Q: The target is Holliday junction resolvase from Companilactobacillus: MFLKMTIEGEPVAAQRPRITRRGTYTPPKYAEYKKNIEEQYRKEFNNEQLFERGEPLKVELHFYRSIQKSISNKEHERRASHEVKPAIKSDLDNYIKSVFDGLKCAWFDDGQIVEINATKDYDEQPRVEVTIEKINS

The starting minibinder is: SRLERRLEREESWYIGLQAQMRKDYEGMSSSQKRQALKEHDKVHDQHVRVVRALKRARAARKAAAAQ

Predicted starting complex, target first:
Amino acid sequence: MFLKMTIEGEPVAAQRPRITRRGTYTPPKYAEYKKNIEEQYRKEFNNEQLFERGEPLKVELHFYRSIQKSISNKEHERRASHEVKPAIKSDLDNYIKSVFDGLKCAWFDDGQIVEINATKDYDEQPRVEVTIEKINS
Amino acid sequence: SRLERRLEREESWYIGLQAQMRKDYEGMSSSQKRQALKEHDKVHDQHVRVVRALKRARAARKAAAAQ
């Protein structure tokens, strides 16, 4: 069993719920991003849980953030070719968490994930490329 | 619209195709599985390009209609 998805748009890092006097609050941008990922999965995979309980999973995630517009054409090209890496916020682990939160319906629980390979880069097409496969044992 | 129907057909076709590829994948050897994933990557990338093009065309049509 395997899954491949492209999540279009600027990657959104996971944010901790904020505690207010009126209760717990999840920032709206992050909440919408998670919801949109789940809705895309359910549409593309017919609401099926593709990965069953106890199946060990390998996850591959490639995050592509937008390129700044206020730089030279030469520097823009260096980023578009992945020569220059986004050694800036947001943190890669928070990017990973946001995708896992949106894709929880694809597996039984996160404990099934035994391998993660992840990158972040600049790109002209902001997106997340997701690959998940059951590891054969 | 005509563009909306094309987008719906492309998405439905791809959902069906990848479901069949996942079913065939389960019966493959380890080396066949690696090759099948590479072929699926090509089909997926083509699907993404088609969807992006249709969405751009739809957005351009909506922008022109708003003038």
């Amino acid at each position: 069993m395997f899954l491949k998805m492209t999540i279009e748009g600027e990657p959104v890092a996971a944010q901790r719920p904020r505690i207010t006097r009126r209760g717990t609050y999840t920032p709206p941008k992050y909440a919408e991003y998670k919801k949109n990922i789940e809705e895309q999965y359910r549409k593309e995979f017919n609401n099926e849980q593709l990965f069953e309980r106890g199946e060990p999973l390998k996850v591959e995630l490639h995050f592509y953030r937008s390129i700044q517009k206020s730089i030279s054409n030469k520097e823009h090209e260096r980023r578009a070719s992945h020569e220059v890496k986004p050694a800036i916020k947001s943190d890669l682990d928070n990017y990973i968490k946001s995708v896992f939160d949106g894709l929880k319906c694809a597996w039984f629980d996160d404990g099934q994930i035994v391998e993660i390979n992840a990158t972040k880069d600049y790109d002209e097409q902001p997106r997340v490329e997701v690959t998940i496969e059951k590891i054969n044992s | 619209s005509r563009l909306e129907r094309r987008l719906e057909r492309e998405e439905s076709w791809y959902i069906g195709l990848q479901a069949q590829m996942r079913k065939d994948y389960e019966g493959m050897s380890s080396s066949q599985k690696r090759q099948a994933l590479k072929e699926h990557d090509k089909v997926h990338d083509q699907h993404v390009r088609v969807v992006r093009a249709l969405k751009r065309a739809r957005a351009a049509r909506k922008a022109a209609a708003a003038q």

A: Every structure and outcome here comes from computation, with no affinity actually measured.

Q: Binder R52, on helix 2, forms a salt bridge with target E8 and lies against target Q125, near the like-charged R127. Is R52→Y predicted to weaken or strengthen the grip?

A: To weaken it. Tyrosine still meets Q125 but cannot form the salt bridge. Binder K55 pairs with E8 instead, apparently without making up the loss.

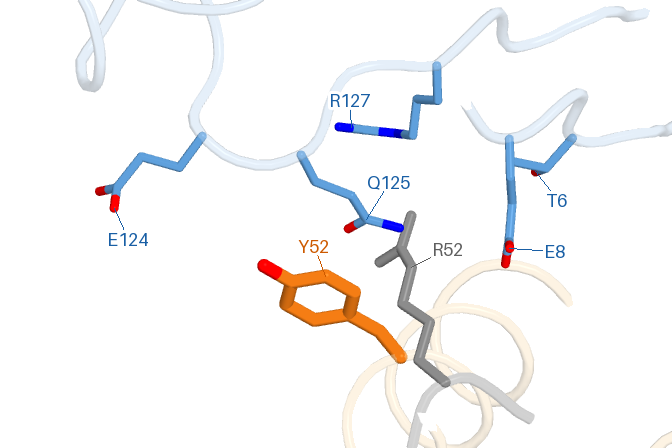
R52→Y near target E8, Q125 and R127, with the old side chain gray, the new one orange and target residues blue. Dashes in these pictures mark polar contacts in a single prediction; the discussion ignores those that don't recur across predictions.

Q: Binder E26, on helix 1, rests on target M1 and hydrogen-bonds to its backbone. Does E26→K improve predicted recognition?

A: No, it worsens. Lysine only grazes M1, and losing the hydrogen bond probably loosens this edge of the interface.

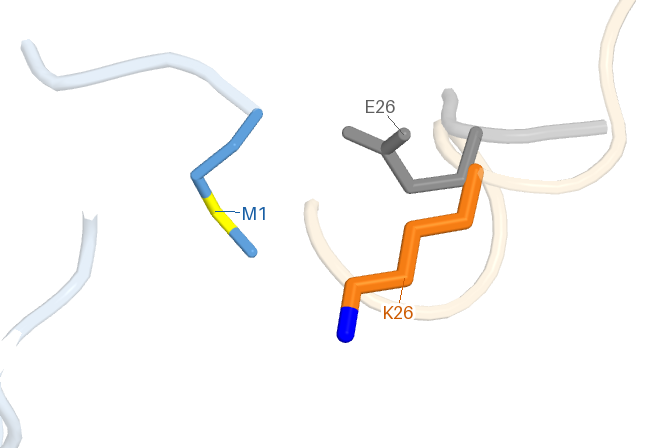
E26→K beside target M1.

Q: Binder E26 holds target M1, D45 brushes target K4, and R52 pairs with target E8. True or false: E26→R/D45→M/R52→K would cost predicted binding.

A: True, a great deal. No reliable pose emerges. The edits disturb separate parts of the interface, so none can be singled out.

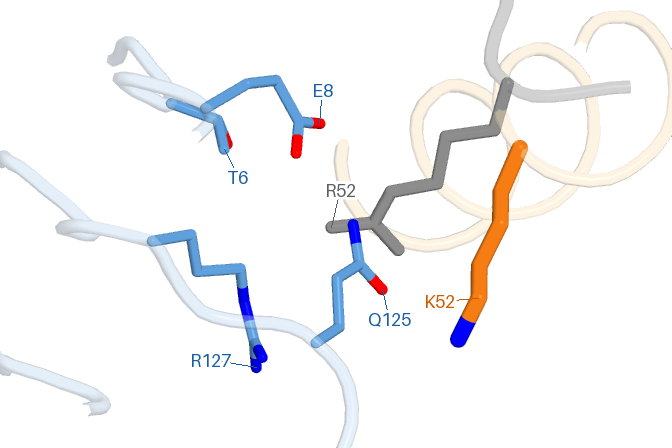
R52→K near target T6, E8, Q125 and R127.

Q: Binder H40 sits against target F2, V48 just reaches target T6 and E8, and R52 pairs with E8. Which way does H40→Y/V48→M/R52→Y push predicted binding?

A: Downward. Y40 spreads over target F2, L3 and K4, M48 covers T6 and E8, and Y52 meets E8 and Q125. Binder K55 again takes over the salt bridge. Losing R52, already costly alone, may outweigh the added packing.

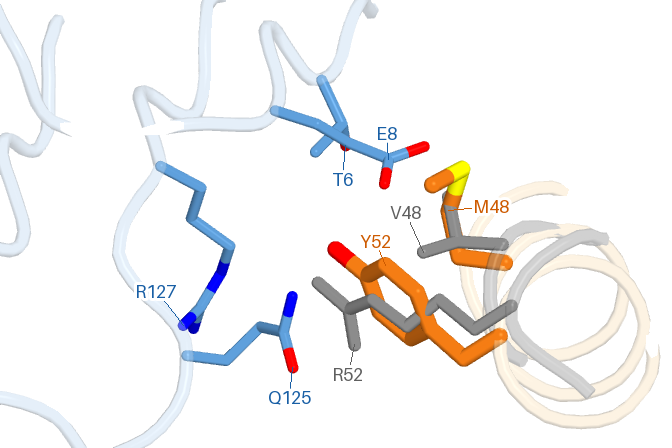
R52→Y and V48→M near target T6, E8, Q125 and R127.

Q: Given that light contact of binder V48 with target T6 and E8, would ordering V48→L give me a better binder?

A: No, a much worse one is predicted, with no dependable pose. Leucine's branched tip may fit poorly here, since flexible methionine still allowed a pose, but there are no contacts to confirm that.

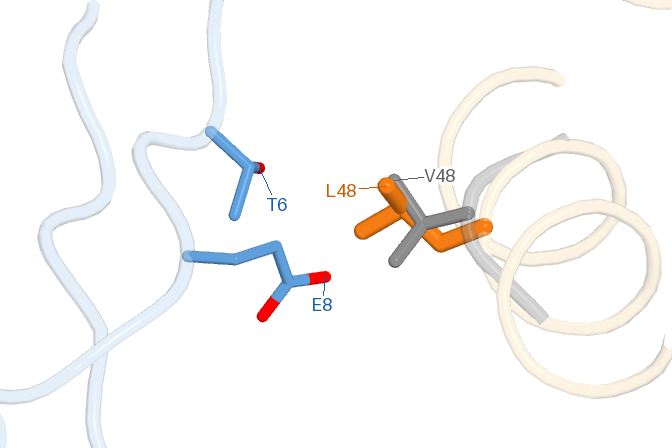
V48→L near target T6 and E8.

Q: Binder I15 lies against target K43 and E44, E26 holds target M1, and R56 skims target Q125. Assume I15→V/E26→R/R56→L were introduced. Is binding predicted to drop?

A: Yes, sharply, and the binder has no settled placement. Valine offers the target's helix less surface, and arginine cannot accept a hydrogen bond as glutamate can, but their shares of the loss are unknown.

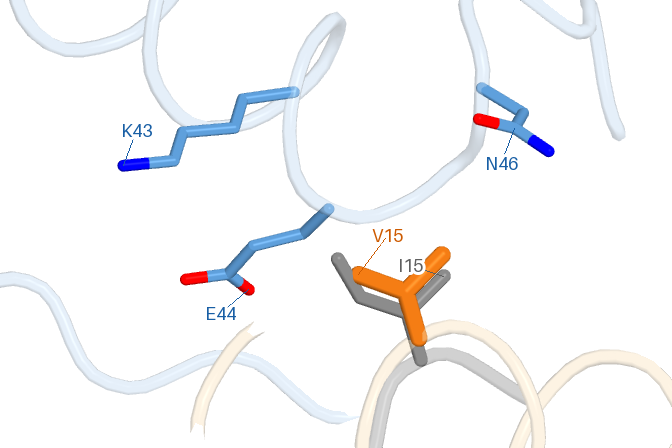
I15→V near target K43, E44 and N46.

Q: Binder S12 has no lasting target contact, while E26 bonds to target M1. Should S12→A/E26→K weaken or strengthen the modelled grip?

A: Weaken it. A12 stays clear of the target, K26 hardly reaches M1, and binder Q18 leaves target F45. This resembles E26→K alone, with no evident rescue from alanine.

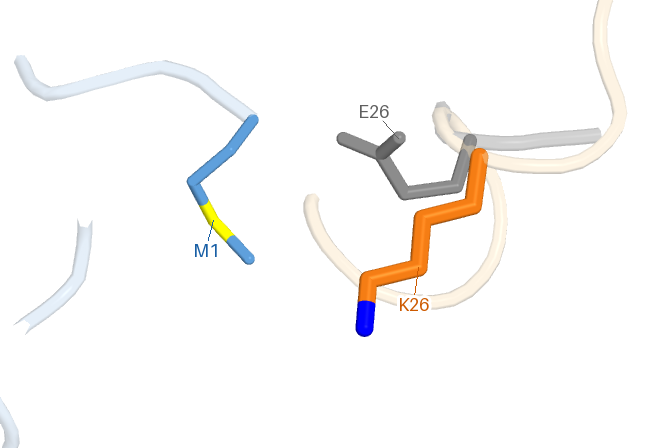
E26→K next to target M1.

Q: Binder H40 touches target F2, and K55 has no steady partner. Does H40→Y/K55→R confer better predicted recognition?

A: Yes, recognition improves, and this variant becomes the baseline. Y40 contacts target F2 and K4, R55 brushes target E8, and binder D45 gains a salt bridge to K4, though binder D41 stops packing there. The larger ring plausibly covers the target's strand better, but the two edits are not separated.

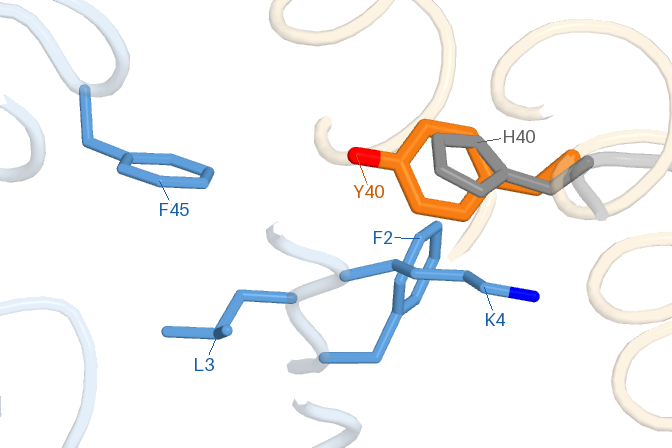
H40→Y near target F2, L3, K4 and F45.

Q: Binder R34 has no regular contact, V48 now rests on target T6, and R55 brushes target E8. True or false: R34→K/V48→R/R55→K would cost modelled binding.

A: True, and heavily. Neither lysine engages the target. R48 keeps T6, pairs with E8 and hydrogen-bonds to target Q125, but approaches the positive target R127. Binder R52 loses its bridge to E8, and D45 its bridge to target K4. The new arginine may simply displace a better-placed one.

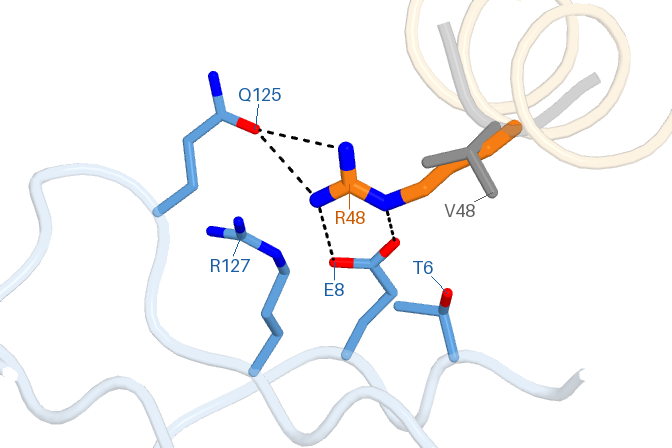
V48→R near target T6, E8, Q125 and R127.

Q: Binder E26 bonds to target M1, L37 lies on target F2, and D41 pairs with target K4. In which direction does E26→Y/L37→W/D41→E push computed binding?

A: Far downward. W37 reaches F2 and target T131, and binder Y40 gains a hydrogen bond to the K4 backbone. But Y26 loses M1, and neither E41 nor binder D45 forms a salt bridge with K4. Those losses likely dominate; matching charge does not guarantee matching geometry.

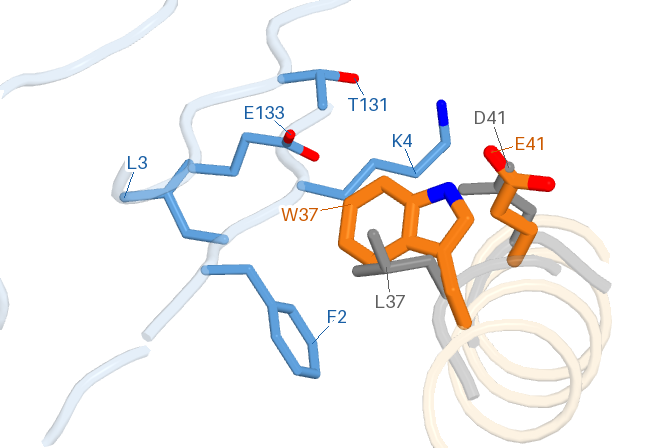
L37→W and D41→E near target F2, K4, T131 and E133.

Q: Binder Y40 spans target F2 and K4. Would ordering Y40→I be expected to give me a better binder?

A: No, a worse one. Isoleucine keeps only F2, and binder D45 loses its bridge to K4. Binder Q18 trades its hydrogen bond to target E44 for contacts with F2 and K4, while binder I15 leaves target K43. Tyrosine's reach seems to matter more than hydrophobicity alone.

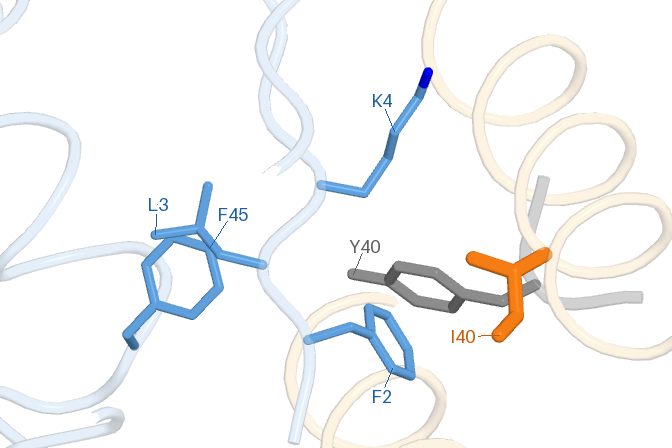
Y40→I near target F2, L3, K4 and F45.

Q: Binder Q18 hydrogen-bonds to the backbone of target E44 and touches target F45, while R52 pairs with target E8. With Q18→H/R52→H, is binding predicted to drop?

A: Yes, steeply, leaving no trustworthy pose. Histidine is shorter than arginine and mostly uncharged, so it probably cannot hold E8, though the edit at 18 may also contribute.

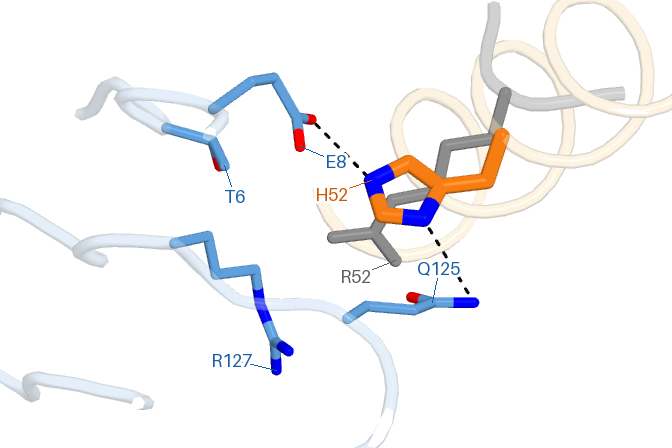
R52→H near target T6, E8, Q125 and R127.

Q: Binder G16 makes no stable contact, while H44 lies over target K4 and M5 and hydrogen-bonds to target T6. Does G16→A/H44→F weaken or strengthen the predicted grip?

A: It weakens it greatly. A16 remains uninvolved. F44 keeps K4 and M5 but has no polar group for T6. Binder D45, V48 and R52 also lose contacts, suggesting that the histidine helps seat helix 2, although it is not changed alone.

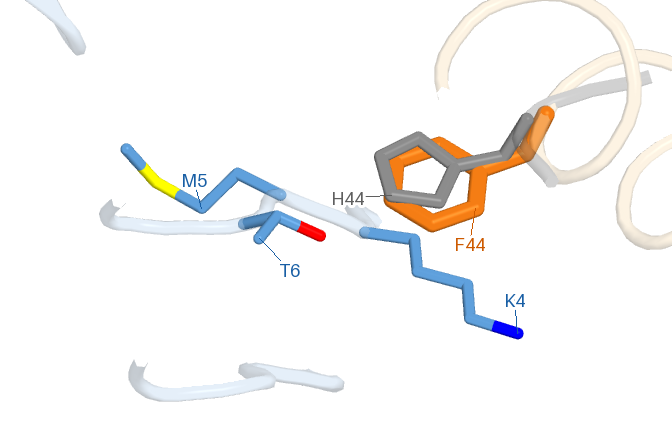
H44→F near target K4, M5 and T6.

Q: Binder Y25 lies against target M1 and F2, H44 bonds to target T6, and R52 pairs with target E8. Does Y25→L/H44→W/R52→S improve modelled recognition?

A: No, it becomes far worse, without a credible pose. Leucine removes a ring, tryptophan may crowd the strand, and serine cannot form a salt bridge. Any of these could be responsible.

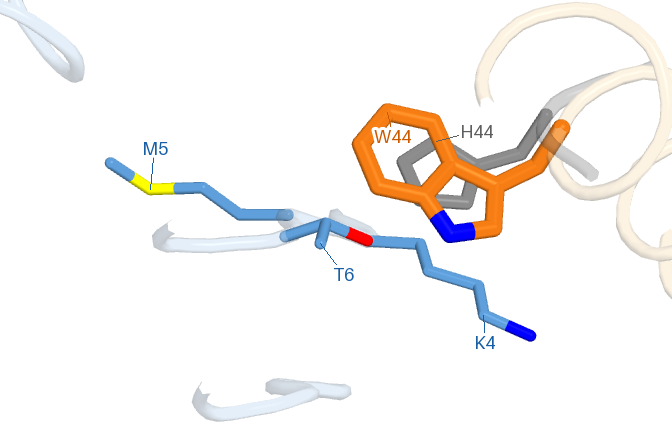
H44→W near target K4, M5 and T6, with the variant laid onto the earlier design's pose.

Q: Binder L37 rests on target F2. True or false: L37→R would cost some predicted binding.

A: True, binding falls. Arginine keeps F2 and adds a salt bridge to target E133, so the contacts do not explain the decline.

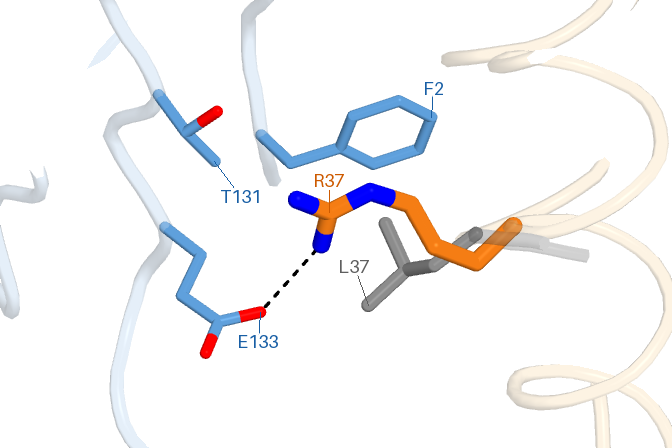
L37→R near target F2, T131 and E133.

Q: Binder Y14 grazes target K4, L17 has no consistent contact, and L37 rests on target F2. Which way does Y14→L/L17→K/L37→R push predicted binding?

A: Upward, making this the baseline. R37 again meets F2 and target E133, while L14 and K17 have no steady partners. Binder H47 gains target E44, but Q18 loses E44 and F45, and D45 loses K4. Since L37→R alone does worse, one or both helix 1 edits make the difference, perhaps by changing how the helices sit.

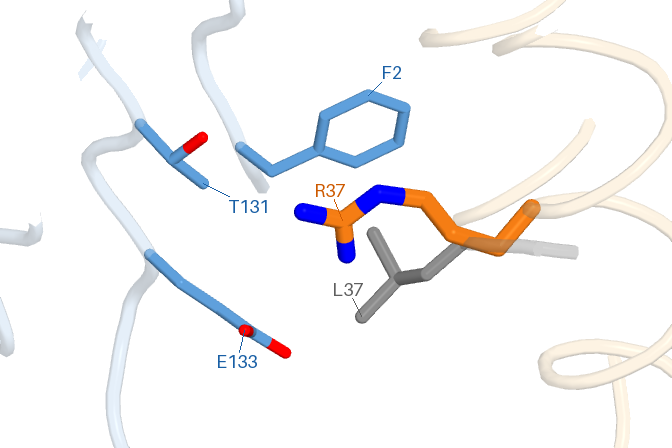
L37→R beside target F2, T131 and E133.

Q: Binder Y25 now touches target F2. Would ordering Y25→F give me a better binder?

A: No, a far worse one is expected. The ring still meets F2, but the pose shifts. The missing hydroxyl may help position the binder, though no identified hydrogen bond accounts for it.

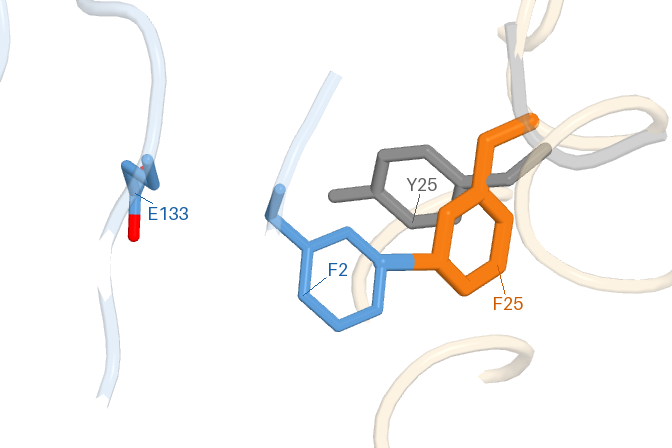
Y25→F near target F2 and E133.

Q: Binder E26 still rests on target M1 and bonds to its backbone. Assume E26→K were introduced on this baseline. Is binding predicted to drop?

A: No, it is predicted to rise, and the edit is kept. The hydrogen bond goes, but lysine now lies properly against M1, which it only grazed before. The intervening edits may position it better, so the same edit can have opposite effects in different backgrounds.

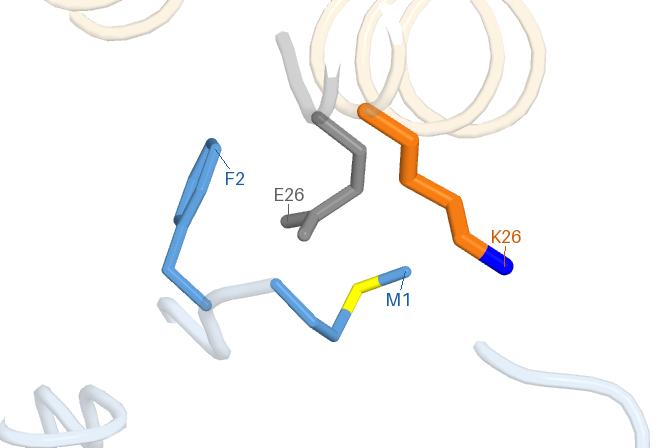
E26→K near target M1 and F2.

Q: Which design is best overall?

A: That one, carrying Y14→L/L17→K/E26→K/L37→R/H40→Y/K55→R. It has a confidently modelled interface and is predicted to bind far better than the start: SRLERRLEREESWLIGKQAQMRKDYKGMSSSQKRQARKEYDKVHDQHVRVVRALRRARAARKAAAAQ

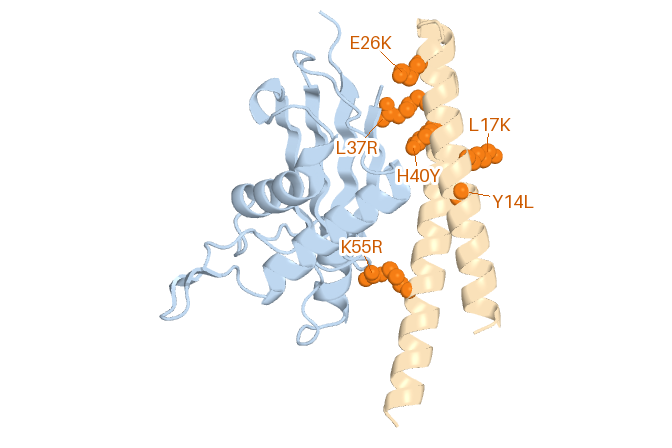
The final complex, with the target pale blue, the binder pale orange and the side chains that differ from the start as orange spheres.

Q: What does this target want from a binder?

A: The predictions favor a helix 2 that follows the target's first strand with well-matched side chains: tyrosine at 40 against target F2, aspartate at 41 pairing with target K4, histidine at 44 bonding to target T6, compact valine at 48, and arginine at 52 pairing with target E8, supported by R55. On helix 1, they favor tyrosine at 25 against F2. Binder E11, I15 and R22, along with H47, meet the target's helix at K43 to F45.

Arginine at 37, reaching target E133, is favored only alongside the edits at 14 and 17, and lysine at 26 only in the later background. The predictions discourage replacing R52, enlarging V48, removing the Y25 hydroxyl, putting isoleucine at 40 and, less certainly, putting bulkier rings at 44. An added salt bridge or extra packing does not by itself mean better predicted binding.